The starting design was a nanobody (VHH) of 122 residues, directed at the large ribosomal subunit protein uL24 from the PVC group of bacteria.

Target sequence: MKMHVKRGDTVLVLSGADAGKTGKVLQVFPSQARAIVEGIRQVTRHLRKSQDYPKGAIIKKEAPLHVSKLKRQASAAKSVPPRPEKKAK

Starting nanobody: QVQLVESGGGVVQAGGSLRLSCAASGSTFILEDAAWYRQAPGNVRRLVAAIELIGDRTNYEDSVRGRFTISRDNAENTVSLQMNSLKPEDTAIYYCNVIVFLIRADVYDESWGQGTQVTVSS

Here is the predicted structure of the unmutated complex.
Amino acid sequence: MKMHVKRGDTVLVLSGADAGKTGKVLQVFPSQARAIVEGIRQVTRHLRKSQDYPKGAIIKKEAPLHVSKLKRQASAAKSVPPRPEKKAK
Amino acid sequence: QVQLVESGGGVVQAGGSLRLSCAASGSTFILEDAAWYRQAPGNVRRLVAAIELIGDRTNYEDSVRGRFTISRDNAENTVSLQMNSLKPEDTAIYYCNVIVFLIRADVYDESWGQGTQVTVSS
């Protein structure tokens, strides 16, 4: 499956509750066309009591969202050219 | 690590129905998004249906829309594909694919089932 976003890209959210926000892509899952975007679609989950969590747990984490809701933006991060090396001579 | 076990495949006459099931087990996890793929002999694996955890939003390949229904059971960590009005063209190995959140590792991961054969005869 061809993805128009990759880990490290800055993306704009086009629709949903986070429309108009931007964030950095943390993970991609090409098989389901999903991505995890920093600060976007944060969901609070309440875990029931279990052997691993005898008192339960509350977890807040970015949920995967479909990449059709994302537009890759030109990076505002440094497009730093390689430092020129001065050759001795 | 999450393990997936698919079941419900088999041989069925055209026009018949089958229900595939995919059960997830393993260390503590949250089953997020799930999908069914299929691969016919000599072809690439293609998406059939997908379901999101949040909102239970579904998506279907055009050729199966109206005939197949994907669903999930969060209490059992199970994803199902109800396949009605089956056609010979639906013959393929069907694979379950999930995105899980591994709570202890604090990461999302992807898992695939082993595949289950569906054969639709004329």

All structures and binding changes here were computed from modelled interfaces, and none was measured. Residues are numbered sequentially along each chain, without an antibody numbering scheme.

The nanobody sat across the target's strands and neighbouring loops. From CDR3, Ile99, Phe101, Ile103 and Tyr108 covered a surface that included the target's Phe29, Ile36, Leu47 and Ile59, while Ile30 of CDR1 lay against the target's Arg45 and Leu47. The binder's Glu32, Asp33, Glu52 and Asp106 formed salt bridges with target arginines and a lysine. At the edge, framework residues Tyr37 and Trp112 met the target's Ser31. Each mutant was built on the best design so far, called the template, and compared with it.

The E32D mutant, in CDR1, looked like an improvement in predicted binding. The binder's Glu32 had formed a salt bridge with the target's Arg45. Aspartate, one methylene shorter, kept that bridge and also settled against the target's Pro64, although the binder's Glu52 lost its packing against target Arg34. The shorter acid probably fitted this spot more snugly. E32D entered the template.

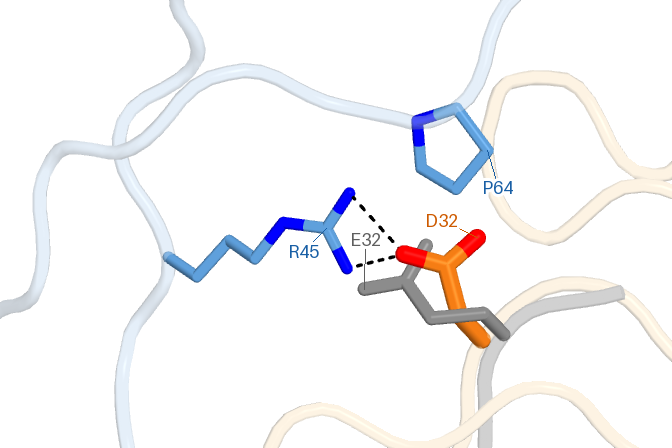
E32D beside the target's Arg45 and Pro64, with the old side chain in gray, the new one in orange and target residues in blue. Only one of the repeated predictions is pictured each time, with dashes for its possible hydrogen bonds; the text counts only contacts that most of the models share.

With Y108W, in CDR3, recognition of the target was predicted to deteriorate. Tyrosine had lain among the target's Phe29, Ile36, Lys61, Glu62 and Pro64, with hydrogen bonds to Gln27 and the Glu62 backbone. Tryptophan retained most of this and reached Leu26, but let go of Pro64. The larger ring may have suited the site's shape less well, and Tyr108 stayed.

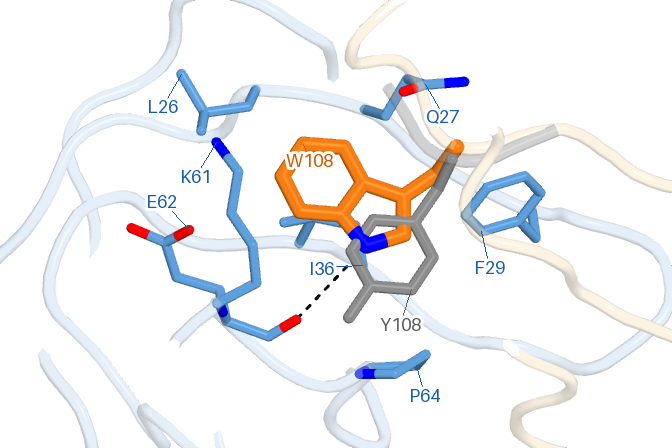
Y108W among the target's Leu26, Gln27, Phe29, Ile36, Lys61, Glu62 and Pro64.

For the V107I mutant, also in CDR3, computed binding was stronger than the template's. Valine had only grazed the target's Gln27, whereas isoleucine rested against it. The extra methylene plausibly closed a small gap while preserving the branched, nonpolar character of the side chain. V107I joined E32D in the template.

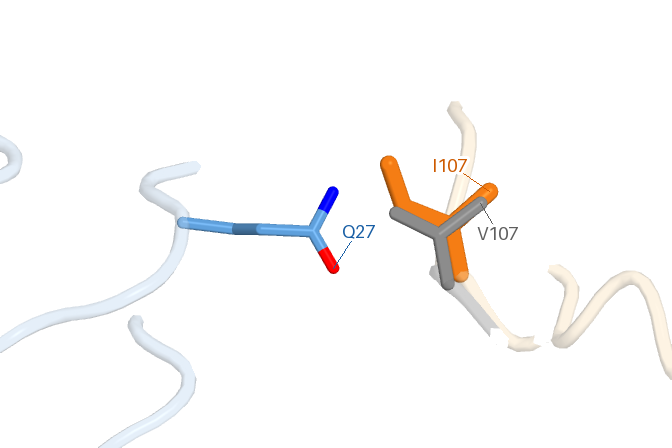
V107I next to the target's Gln27.

Following D33T in CDR1 and I107K in CDR3, the modelled complex was far less stable. Asp33 had formed a salt bridge with the target's Arg34 and a backbone hydrogen bond with its Gln32. The nanobody now sat differently, with Thr33 just brushing target Lys61 and Lys107 finding no lasting replacement for the Gln27 contact. Removing an acid and adding a base may both be costly against such a basic surface, but the effects could not be separated. Neither mutation was kept.

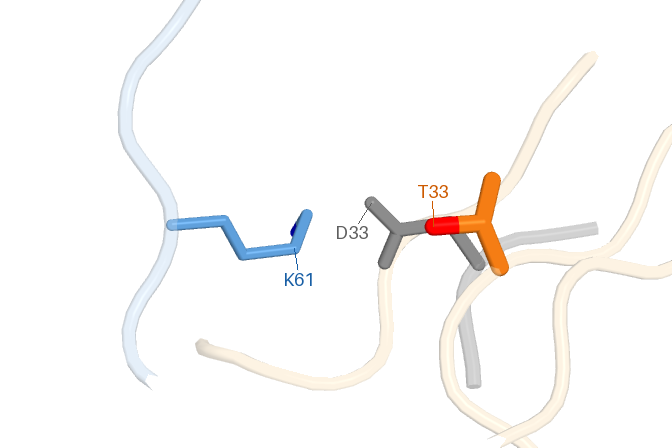
D33T near the target's Lys61, with the old binder laid onto the new pose.

The mutant combining T28S in CDR1 with Y108I in CDR3 was classed as strongly affinity-reducing in the prediction. Thr28 had touched the target's Tyr53 and hydrogen-bonded to its Asp52, while Tyr108 in this template also bonded to target Arg45. In a changed pose, Ser28 had no steady partner and Ile108 lay on the target's Val43 and Arg45, away from the tyrosine's site. This mutant alone could not apportion the loss, and it was dropped.

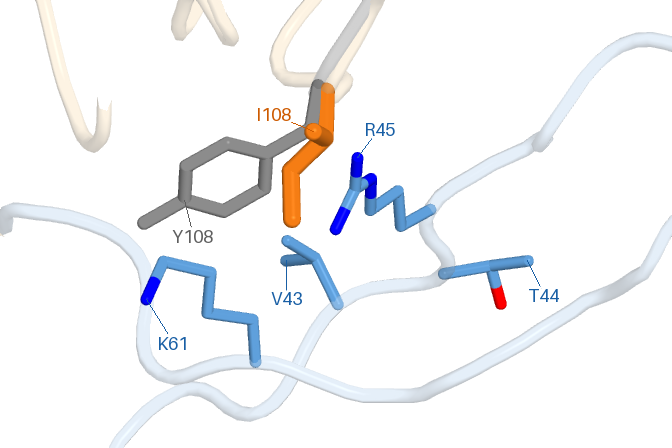
Y108I with the target's Val43, Thr44, Arg45 and Lys61, the old binder laid onto the new pose.

In the D109W mutant, a CDR3 change, the binder's predicted hold on the target was much weaker. Aspartate had only skimmed the target's Phe29. Tryptophan made no lasting contact, and the whole nanobody shifted. So light an original contact does not explain the loss, though the aspartate may have supported the loop's shape or supplied useful charge. Asp109 was retained.

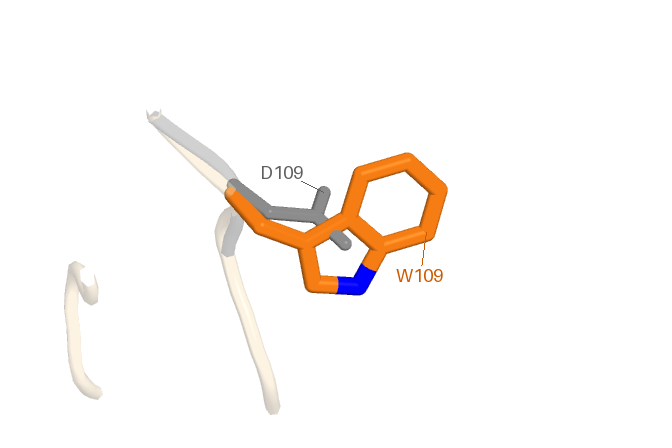
D109W, with the old binder laid onto the new pose and no target residue close enough to be drawn.

The I103F mutant, in CDR3, looked like a long step backward for predicted affinity. Isoleucine had nestled against the target's Leu47 and Tyr53. Phenylalanine touched both and Ile59 as well, but the binder's Ile107 came away from target Gln27. Perhaps the rigid ring could be accommodated only by displacing the loop, so that a local gain cost more elsewhere. The template kept Ile103.

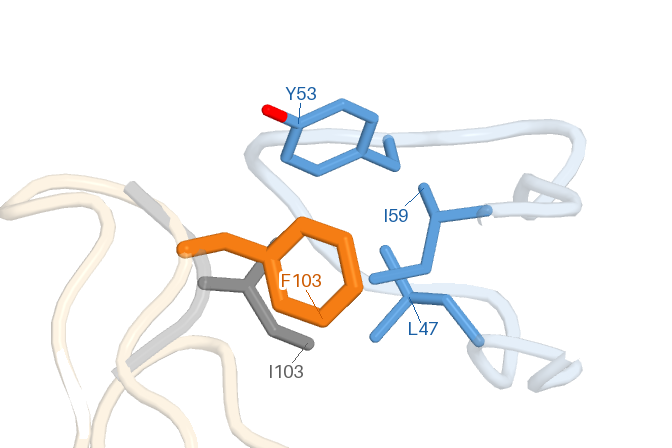
I103F against the target's Leu47, Tyr53 and Ile59.

When A35T was made at the end of CDR1, modelled recognition worsened. The alanine methyl had fitted against the target's Gln32, which the larger threonine scarcely reached. A branched, polar side chain probably sat awkwardly beside a glutamine already hydrogen-bonded to the binder. The mutation was set aside.

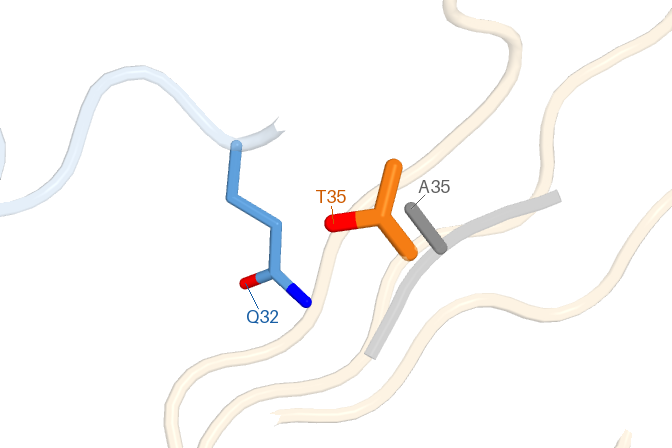
A35T beside the target's Gln32.

For the mutant carrying I54S in CDR2 and Y108R in CDR3, predicted binding was far weaker than the template's. Ile54 had covered the target's Val43, and Tyr108 had filled the site around target Phe29 and Ile36. No reliable placement emerged, so new contacts could not be read. Both mutations removed hydrophobic surface, and arginine brought positive charge toward target Arg45 and Lys61, so either could have contributed. Both were discarded.

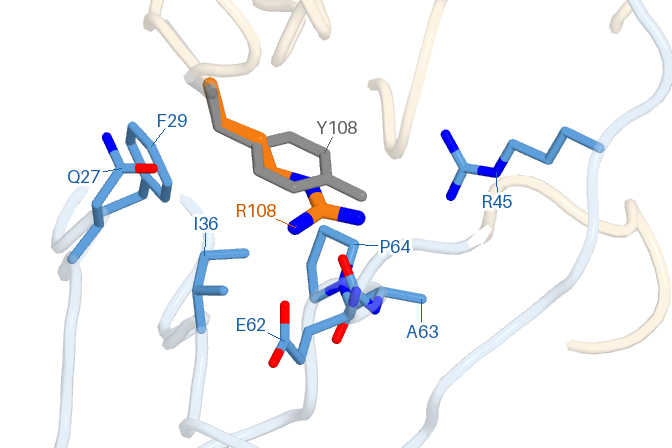
Y108R laid onto the earlier design's pose, near the target's Gln27, Phe29, Ile36, Arg45, Glu62, Ala63 and Pro64.

After Y108I alone, the computed complex was much less stable. The nanobody again changed position, with isoleucine against the target's Val43 and Arg45 and its backbone bonded to the latter. The tyrosine's contacts with target Gln27, Phe29, Ile36 and Glu62 were gone. This mutation was therefore enough for a large loss without T28S, suggesting that the site needed a broad ring more than hydrophobicity alone. Tyr108 remained.

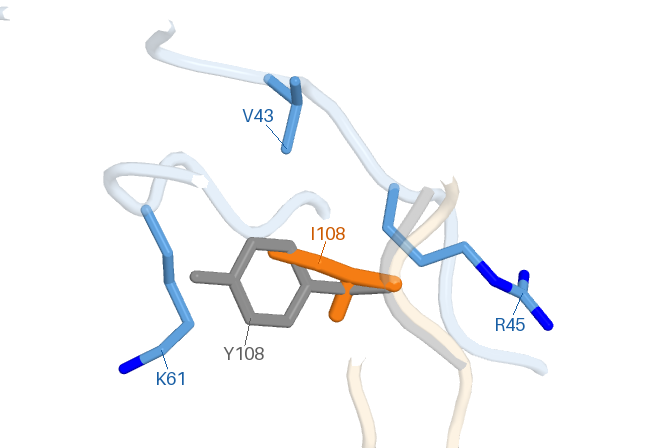
Y108I near the target's Val43, Arg45 and Lys61, with the old binder laid onto the new pose.

The I30P mutant, in CDR1, fell among those predicted to reduce affinity sharply. Isoleucine had leaned on the target's Arg45 and Leu47, while proline held neither. The binder's Phe29 moved onto Leu47, but its Thr28 lost target Asp52 and Tyr53, and its Asp32 left target Pro64. Proline restricts the backbone and probably reshaped the loop. It was not adopted.

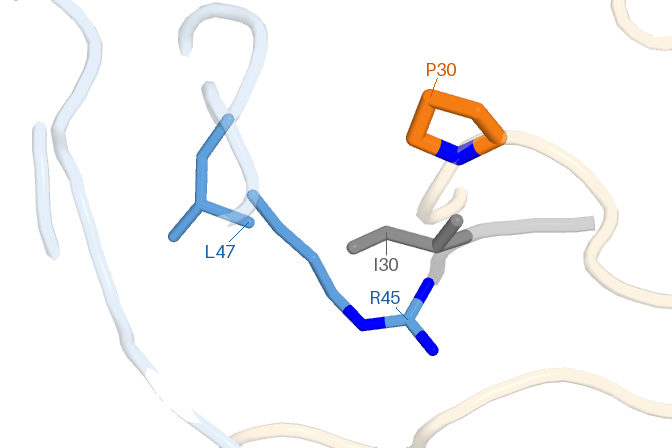
I30P with the target's Arg45 and Leu47.

In the F101Y mutant, in CDR3, the binder's modelled grip was about the same. Phenylalanine had rested on the target's Lys61, and tyrosine did likewise while also touching Ile59. The added hydroxyl found no hydrogen bond to the target, so the shared ring presumably did the work. With no clear gain, Phe101 stayed.

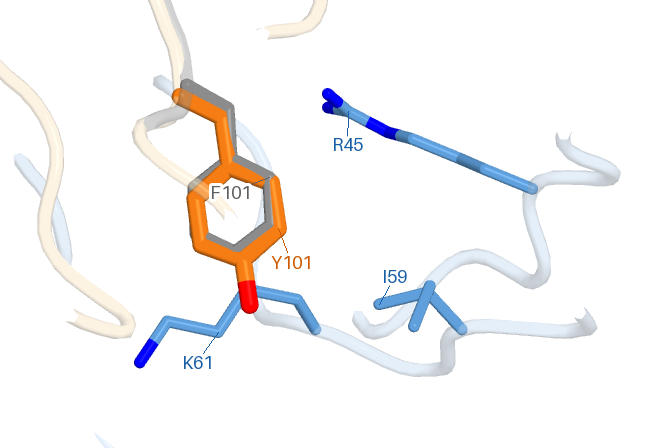
F101Y near the target's Arg45, Ile59 and Lys61.

The mutant pairing D32S with Y108W looked like a major setback in predicted binding. Ser32 lost the salt bridge to the target's Arg45 and hardly met Pro64. Trp108 occupied the tyrosine's site but lacked its hydrogen bond to Arg45, and the binder's Ile107 slipped off target Gln27. Y108W alone had cost less, which hints that the acid mattered, although that comparison used an earlier template. Neither mutation went forward.

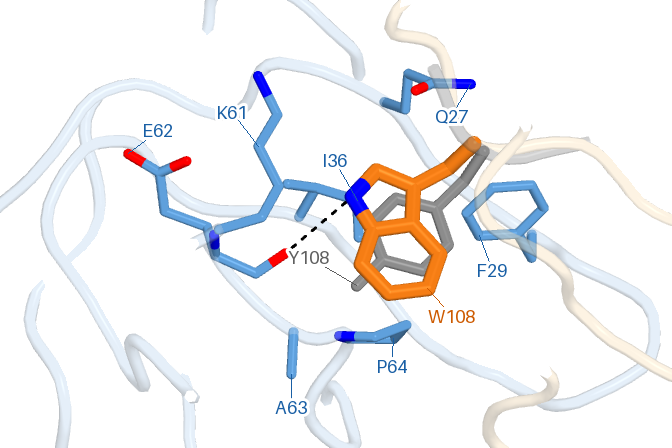
Y108W among the target's Gln27, Phe29, Ile36, Lys61, Glu62, Ala63 and Pro64.

With D106G, in CDR3, recognition was expected to deteriorate greatly. Glycine could not replace the aspartate's salt bridge with the target's Lys61. The binder's Tyr108 also lost Lys61, and its Ile107 lost target Gln27. The charge pair probably steadied this stretch of loop, which a flexible glycine would loosen further. Asp106 was preserved.

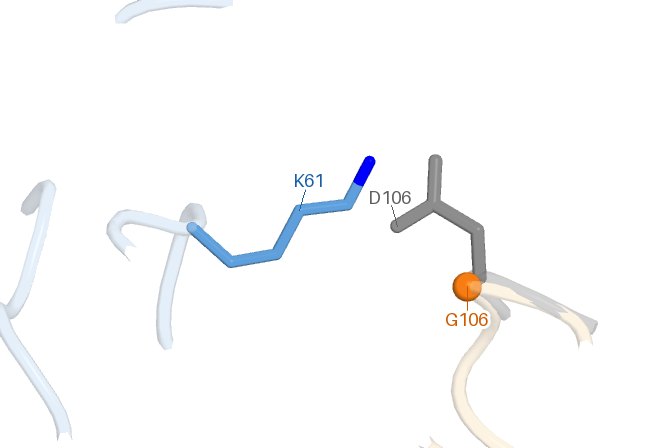
D106G beside the target's Lys61.

For the D109Y mutant, computed binding was far below the template's. Like tryptophan before it, tyrosine gave up the faint contact with the target's Phe29, found no stable partner and came with a different pose. The agreement suggested an indirect role for the aspartate, or poor tolerance of bulky rings here. The template was unchanged.

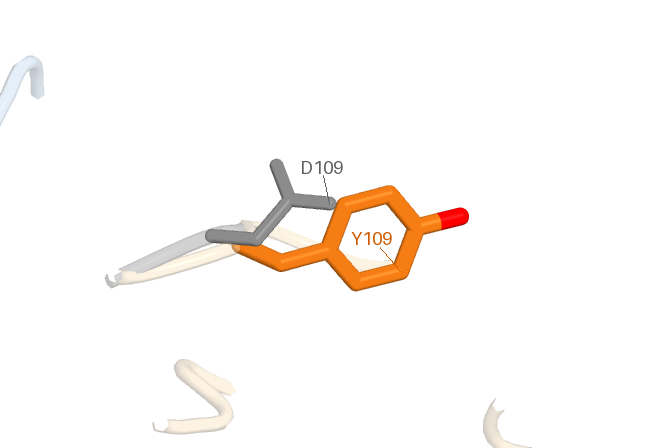
D109Y, with the old binder laid onto the new pose and no target residue near enough to be drawn.

Following I99F, in CDR3, the predicted stability of the complex fell steeply. Isoleucine had been surrounded by the target's Phe29, Gln32, Arg34 and Pro64. With phenylalanine, the nanobody could not be placed with confidence. Crowding in this enclosed site is a reasonable guess, though no dependable structure showed it. Ile99 stayed.

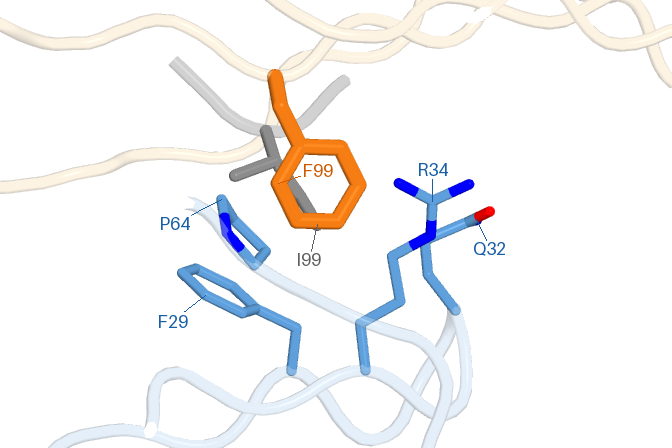
I99F with the target's Phe29, Gln32, Arg34 and Pro64.

The mutant joining T28S in CDR1 with R104E in CDR3 was classed as affinity-enhancing in the prediction. Ser28 exchanged threonine's hydrogen bond to the target's Asp52 for one to its Tyr53. Glu104 gave up arginine's salt bridge with Asp52 and only brushed Tyr53. Elsewhere, the binder's Asp106 gained a backbone hydrogen bond to target Lys61, and its Ala35 left target Gln32. A more negative binder may have suited the basic target, but neither mutation was tested alone. Both entered the template.

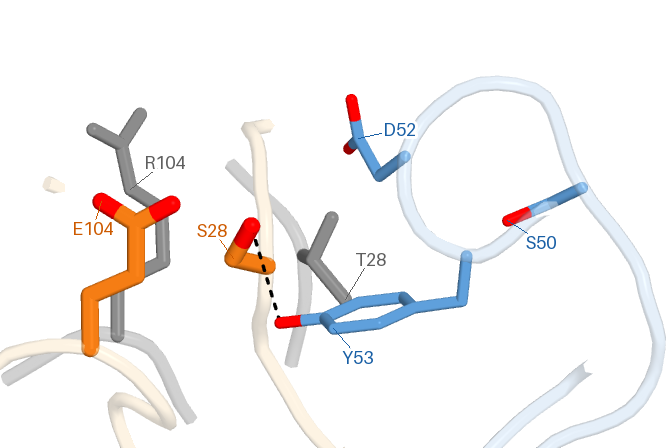
T28S and R104E near the target's Ser50, Asp52 and Tyr53.

In the I30H mutant, the binder's hold was predicted to be much weaker. Histidine still lay against the target's Arg45 and Leu47, and some packing appeared elsewhere. However, the binder's Ser28 lost its hydrogen bond to target Tyr53, and its Asp33 and Asn97 lost backbone bonds to target Gln32. As with proline, replacing this isoleucine seemed to disturb the surrounding interface. Ile30 was kept.

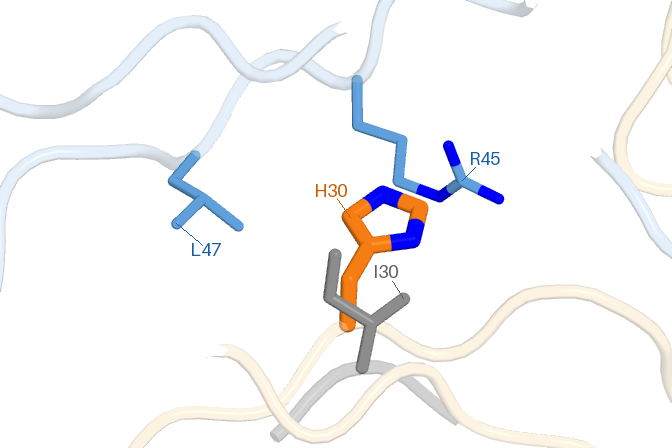
I30H against the target's Arg45 and Leu47.

The best design overall carried T28S, E32D, R104E and V107I. Its interface was modelled with confidence, and its predicted binding was far better than that of the starting nanobody.

Final nanobody: QVQLVESGGGVVQAGGSLRLSCAASGSSFILDDAAWYRQAPGNVRRLVAAIELIGDRTNYEDSVRGRFTISRDNAENTVSLQMNSLKPEDTAIYYCNVIVFLIEADIYDESWGQGTQVTVSS

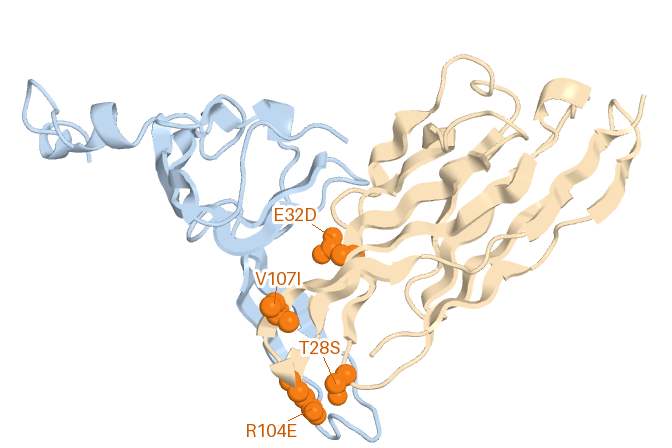
The whole final complex, with the target in pale blue, the binder in pale orange and side chains that differ from the start as orange spheres.

For this target, the predictions favored a closely fitted hydrophobic core flanked by acids. Tyrosine suited binder position 108, over the target's Phe29 and Ile36. Isoleucine suited position 99 in its enclosed site, positions 30 and 103 around target Leu47, and position 107 beside target Gln27. Position 101 accepted phenylalanine or tyrosine, and alanine was preferred to threonine at 35.

Among the charges, the predictions favored aspartate at binder positions 32 and 106, facing the target's Arg45 and Lys61, and at 109 despite its slight contact. The binder's Asp33 and Glu52 maintained bridges to target Arg34, though their individual worth was not isolated, and Ser28 and Glu104 were supported only as a pair. The changes to avoid were larger rings at 99, 103 and 108, aromatics at 109, proline or histidine at 30, and removal of the ring at 108 or of the acids paired with the target's basic residues.